Target, helix-turn-helix type 11 domain-containing protein from Marinilactibacillus (possibly a single domain): MSSKKDREQKLLLFLSKKQSYMTSEELSSQLEISRKTVYRIIKDINEAFPKGDLILSEKGRVKILY

Starting binder, a 116-residue nanobody: QVQLVESGGGLVQPRGSLRLSCAASGFTSDTYGMSWYRQAPGKEREMVSTIIIGINRINYSDSVKGRFTISRDNAKNTVYLHMNSLKPEDTAVYYCNAALRGGSPWGQGTQVTVSS

Predicted starting complex, target first:
């Protein structure tokens, strides 16, 4: 049973292990959620940061910027 | 609601050290991270260091890497910025920020001035 907070945490953990991008398809598969939900989680996390810039999401590729 | 109070700023000579503190009150479990930012006159506010809570990831801007260290004391809800080898270009108002769901509150800032 996954809460939204648990899914956000898992997304960050997956991204933290990578030096390069993950695809939104890979995140969708790993988290067992839709791609739409992946993008919504990314948006919600970024909105907590002053410049909206923790997670880069471009053309289906996803990465922690810092 | 979370409130942030920075302290520890001051006037220091080049190559000196300072320790900034950020005391957080009204803490919530919805914090994604804690950061230090700085803003020099005429410049945009820039990230200095961030702790991403939960994954224990710490990041530094290239301009401070190797000289500054961020740390966190969960028991006191306090974040520190240890600044060593200070340079005139580090002169700025330093702000603490909490990355919260639905917002990112700022402290009022603490002035750091590095001059001979």
């Amino acid at each position: 049973m996954s809460s939204k907070k648990d899914r956000e945490q898992k997304l960050l953990l997956f991204l933290s292990k990578k030096q390069s991008y993950m695809t939104s398809e890979e995140l969708s598969s790993q988290l067992e959620i839709s791609r739409k939900t992946v993008y919504r989680i990314i948006k919600d996390i970024n909105e907590a940061f002053p410049k909206g810039d923790l997670i880069l999401s471009e053309k289906g590729r996803v990465k922690i910027l810092y | 609601q979370v409130q942030l109070v920075e302290s520890g700023g001051g006037l220091v000579q080049p190559r000196g050290s300072l320790r900034l503190s950020c005391a957080a009150s009204g803490f919530t479990s919805d914090t994604y991270g804690m950061s230090w930012y700085r803003q020099a006159p005429g410049k945009e506010r820039e990230m200095v260091s961030t702790i991403i809570i939960g994954i224990n990831r710490i990041n530094y801007s290239d301009s401070v890497k190797g000289r500054f260290t961020i740390s966190r004391d969960n028991a006191k809800n306090t974040v520190y910025l240890h600044m060593n080898s200070l340079k005139p270009e580090d002169t700025a108002v330093y702000y603490c920020n909490a990355a919260l769901r639905g917002g990112s509150p700022w402290g009022q800032g603490t002035q750091v001035t590095v001059s001979s």

The site combines a helical face of the target (K5, E8, Q9, L12, L13, A48), the loop carrying F49, P50 and K51, and the region around I64 and Y66. The nanobody meets it with all three CDRs and some framework residues. Numbering is sequential along each chain and follows no antibody scheme. All structures and binding outcomes here come from computation, not experiment. Each design is built on and compared with the parent, the best design up to that point. Substitutions are always in the binder.

The first design combines S29A in CDR1 with I52M in CDR2. S29 makes a backbone hydrogen bond to target K5, and I52 rests against target L54. The design is predicted to bind much more weakly. It has no reliable modelled pose, so contacts cannot explain the loss or assign it to either substitution.

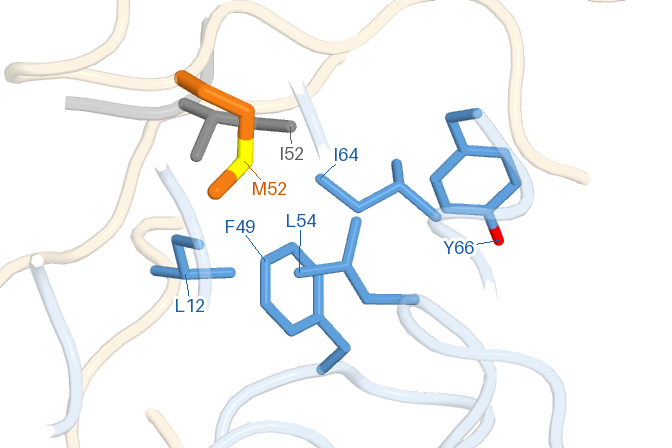
I52M near target F49, L54 and I64, with the old side chain gray, the new one orange and target residues blue. Only one of the repeated predictions is pictured each time, with dashes for its possible hydrogen bonds; the text counts only contacts that most of the models share.

G54N in CDR2 comes with S104F in CDR3. G54 has a backbone hydrogen bond to target Q9, while S104 lies against target P50. Much weaker binding is predicted, and the binder cannot be placed with confidence. A phenyl ring may be too large beside P50, though the asparagine could also be responsible.

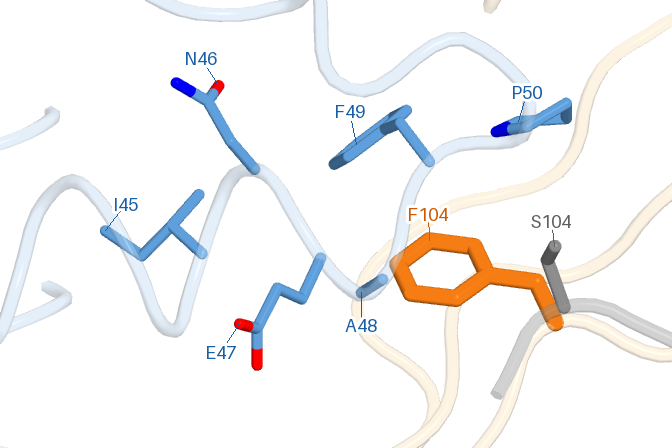
S104F overlaid on the parent's pose, beside target A48, F49 and P50.

Next are T50V in CDR2 and R101M in CDR3. T50 contacts target Y66, and R101 forms a salt bridge with target E8 while sitting near the like charge of target K4. This design is predicted to bind more weakly. V50 still meets Y66, M101 only grazes K4, E8 and A48, and binder S104 leaves target P50. The lost salt bridge or threonine hydroxyl may contribute, but neither is tested alone.

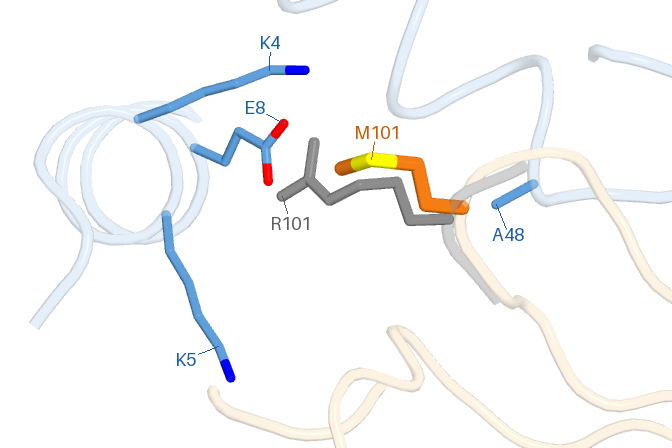
R101M with target K4, K5, E8 and A48.

D30E lengthens a CDR1 residue that just brushes target K5, and A99G removes a CDR3 methyl group lying against target A48 and F49. The prediction is weaker binding. E30 finds no stable partner, and G99 hardly reaches A48 or F49. Binder S104 loses target P50, while binder Y37 gains a hydrogen bond to the P50 backbone and binder T50 gains contact with target F49. These gains probably fail to replace the alanine's close hydrophobic fit.

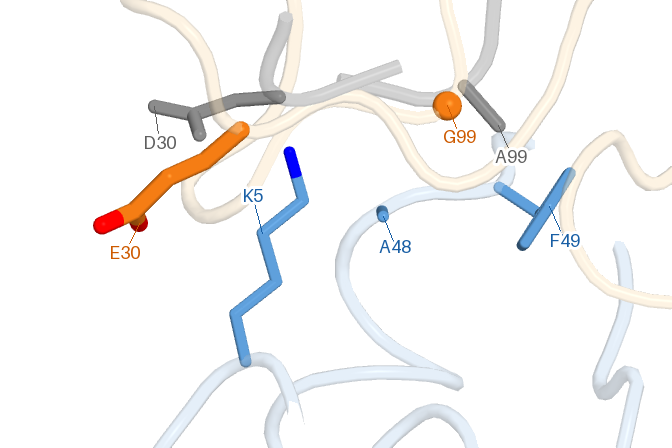
A99G and D30E with target K5, A48 and F49.

R57Y in CDR2 is paired with L100G in CDR3. R57 lies along target I64 and hydrogen-bonds to the backbone of target Y66, whereas L100 only skims target A48. The pair is predicted to bind far more weakly and gives no dependable pose. The ring may fit poorly, or the glycine may loosen CDR3.

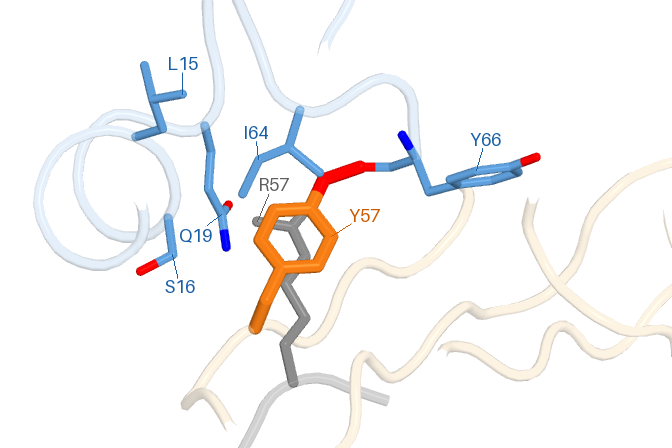
R57Y near target S16, I64 and Y66.

G54M and I55V alter neighbours in CDR2. G54 offers only its backbone hydrogen bond to target Q9, and I55 sits on target L12 and L13. This design is predicted to bind more tightly and becomes the parent. M54 keeps the hydrogen bond and adds contact with target K5 and L12, while V55 still covers both leucines. The flexible methionine probably buries more nonpolar helix surface, although the valine may also help.

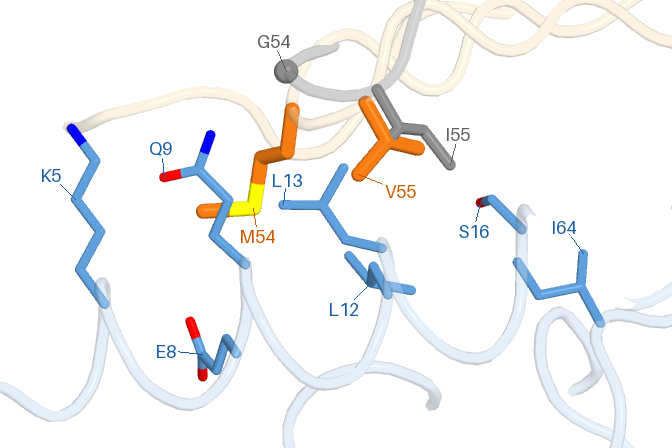
G54M and I55V with target K5, Q9, L12 and L13.

The following design carries N59Y in CDR2 and A98L in CDR3. N59 touches target Y66, and A98 is only marginally in contact with target A48. Predicted binding is much weaker, with no trustworthy pose. Both side chains grow, so crowding at the interface or within the nanobody is plausible.

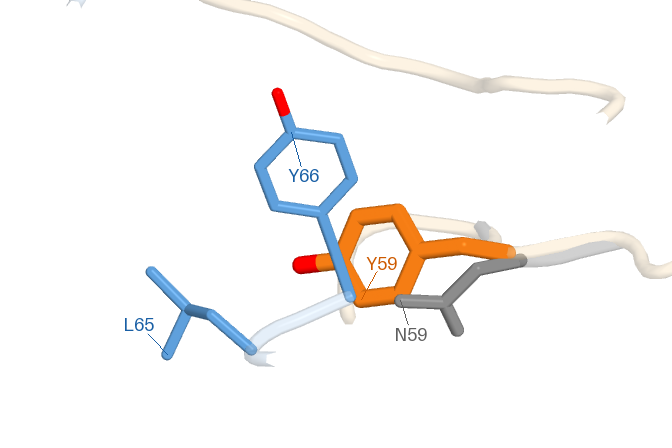
N59Y overlaid on the parent's pose, beside target L65 and Y66.

G33A adds a methyl group in CDR1, where the glycine has no consistent target contact. The result is predicted to bind more tightly and is carried forward. A33 now meets target F49, and binder M54 gains contact with target Q9. The methyl probably fills a small gap beside the aromatic ring, and alanine may also steady the loop.

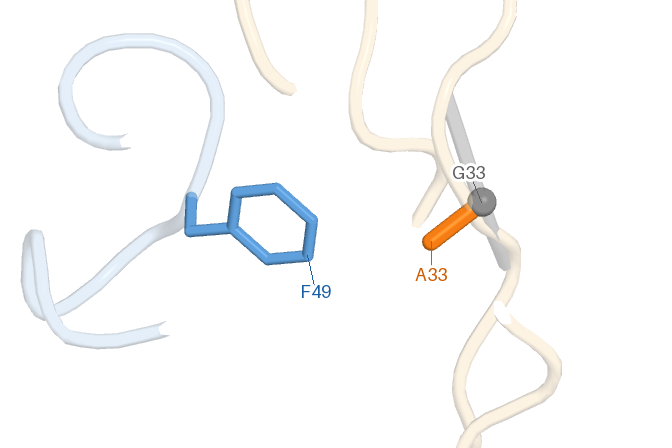
G33A beside target F49.

T50W and R101H replace the threonine against target Y66 and the arginine that pairs with target E8 near K4. The design is predicted to bind much more weakly, and its placement is uncertain. Tryptophan may overfill the threonine's space, and a shorter, mostly neutral histidine is unlikely to keep the salt bridge.

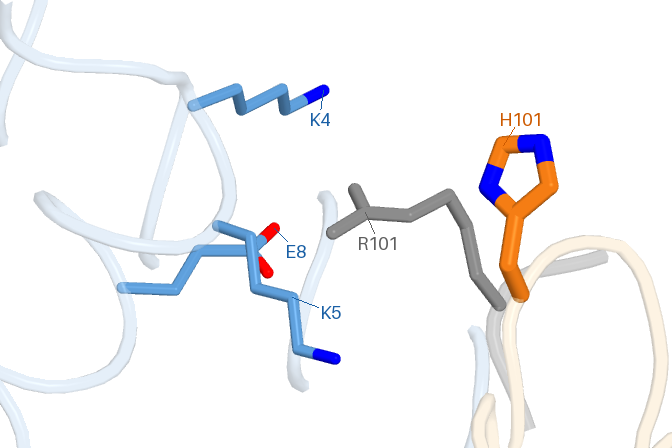
R101H overlaid on the parent's pose, with target K4, K5 and E8.

N59F changes the asparagine against target Y66, and N97R changes the CDR3 asparagine against target P50. Far weaker binding is predicted. No convincing pose emerges, so the cause is open, but a long, charged arginine may be hard to accommodate against the proline.

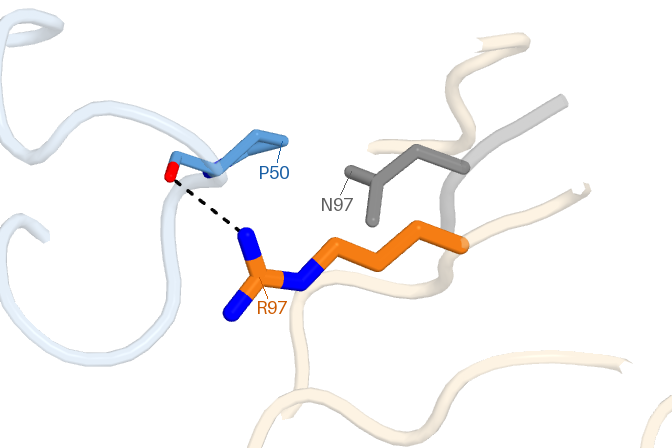
N97R beside target P50.

R57Q is combined with S104G. In the parent, R57 contacts target I64 and the Y66 backbone, and S104 contacts target P50. The design is predicted to bind more tightly, and both substitutions are kept. Q57 lies against target S16 and hydrogen-bonds to it, G104 only brushes target A48, and binder Y37 gains a hydrogen bond to target Y66. A neutral amide may suit this lysine-rich target better than arginine does, though the glycine could also help CDR3 settle.

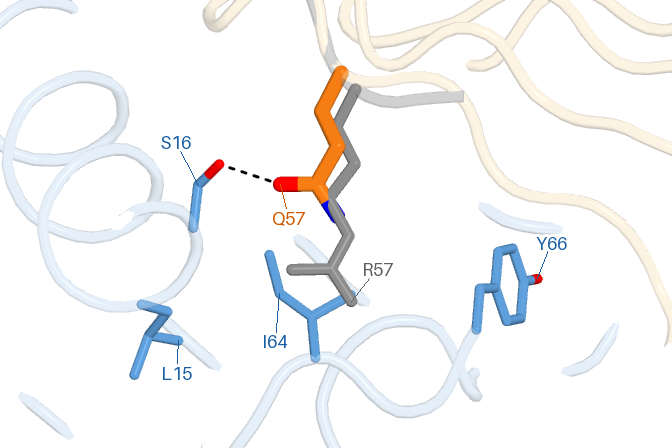
R57Q with target S16, I64 and Y66.

S29T and R101Q change the serine with the backbone hydrogen bond to target K5 and the arginine bridging to target E8. Predicted binding is about the same, so the parent stays. T29 only grazes K5, Q101 only grazes target K4 and A48, and binder M54 picks up E8. The salt bridge thus appears dispensable here, perhaps because removing the arginine also relieves repulsion from K4.

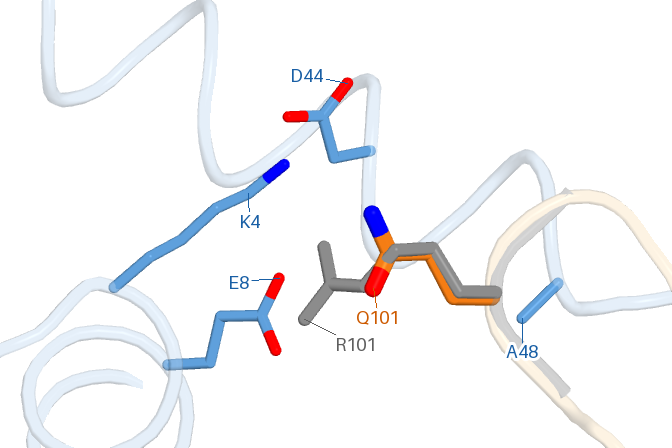
R101Q with target K4, E8, D44 and A48.

V55L and N59Y are both in CDR2. V55 covers target L12 and L13, and N59 now hydrogen-bonds to the backbone of target Y66 as well as touching that residue. This design is predicted to bind more weakly. L55 retains both leucines, while Y59 lies against target I64 and Y66 without the hydrogen bond. The added ring contact may not repay that loss, or leucine may fit less neatly than valine.

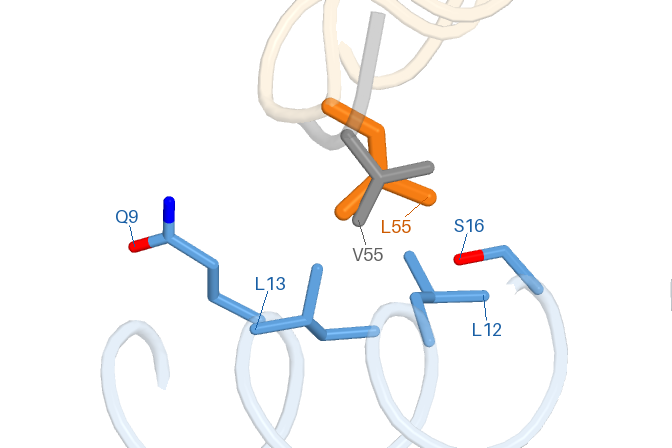
V55L with target Q9, L12, L13 and S16.

Y32V in CDR1 accompanies M54I. Y32 hydrogen-bonds to target E8 and lies against E8, A48 and F49, while M54 spans target K5 and L12 and has the backbone hydrogen bond to Q9. The prediction is much weaker binding. V32 reaches only F49, and I54 touches only Q9, with both hydrogen bonds gone. The shorter, branched side chains probably cannot span the same surface.

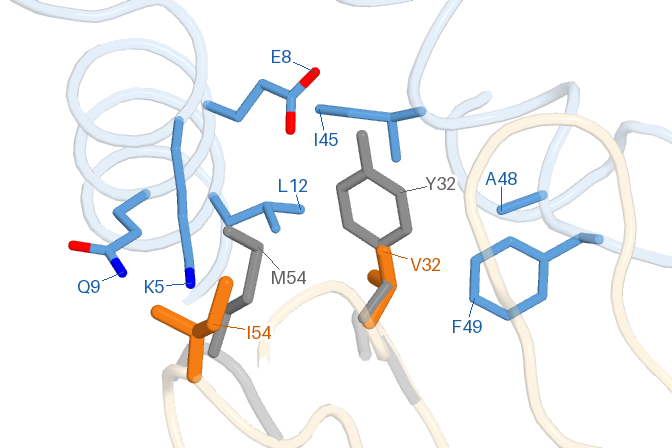
Y32V and M54I with target K5, E8, Q9, L12, A48 and F49.

L100V shortens the CDR3 leucine that skims target A48. Predicted binding is essentially unchanged, and the leucine stays. V100 touches A48 just as lightly, which suggests a peripheral position. Binder D30 loses a salt bridge with target K5 at no apparent net cost.

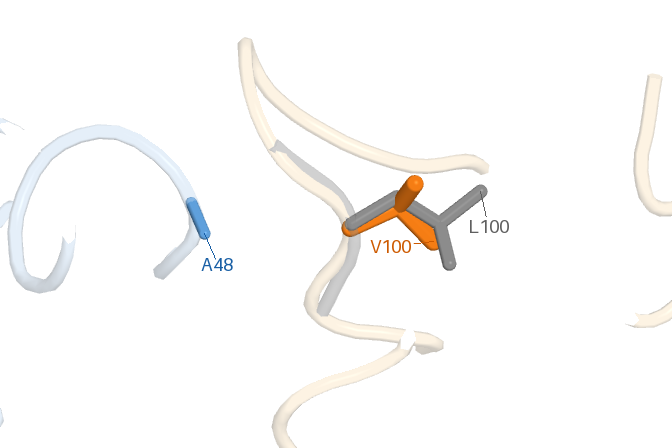
L100V beside target A48.

V55D puts a carboxylate in place of the valine on target L12 and L13. It is predicted to bind much more weakly, and no reliable pose is found. The likely reason is that a charged group must shed water to sit against leucines, which offer it no polar partner.

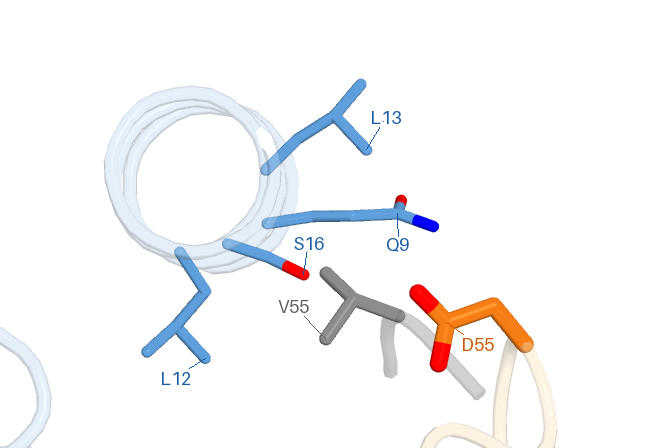
V55D overlaid on the parent's pose, with target Q9, L12, L13 and S16.

The best design overall carries G33A, G54M, I55V, R57Q and S104G. It has a confidently modelled interface and is predicted to bind much more tightly than the starting nanobody.

Its sequence: QVQLVESGGGLVQPRGSLRLSCAASGFTSDTYAMSWYRQAPGKEREMVSTIIIMVNQINYSDSVKGRFTISRDNAKNTVYLHMNSLKPEDTAVYYCNAALRGGGPWGQGTQVTVSS

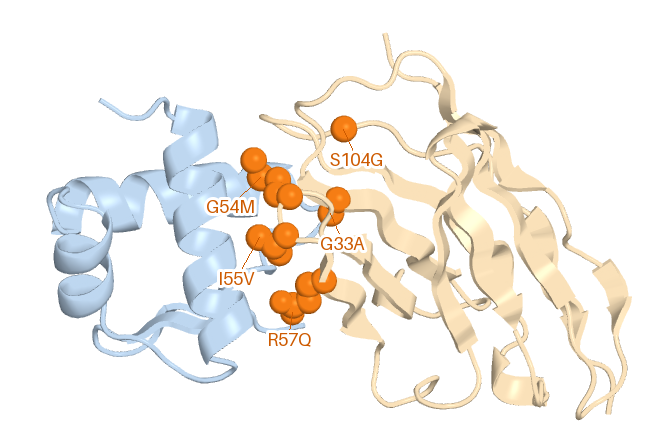
The whole final complex, with the target pale blue, the binder pale orange and side chains that differ from the start as orange spheres.

The predictions favor close nonpolar coverage of two target patches. On the helix around L12 and L13, that means a flexible methionine at binder position 54 and a compact hydrophobic residue such as valine at 55. At target A48 and F49, it means alanines at binder 33 and 99, with binder Y32 reaching across to hydrogen-bond to target E8. Binder Y37, N97 and W106 cover target P50.

Toward the edge, the predictions favor neutral hydrogen-bonding side chains: binder Q57 for target S16, and binder N59 and Y37 for target Y66. Position 100 accepts leucine or valine, and the salt bridges from binder D30 and R101 appear optional.

The clearest thing to avoid is aspartate at 55, against the target's leucines. Shortening 32 and 54 together is also disfavored. Every design with a new aromatic at 50, 57, 59 or 104, or a larger residue at 97 or 98, is predicted to bind more weakly, though each of those substitutions comes with a second one that may share the cost.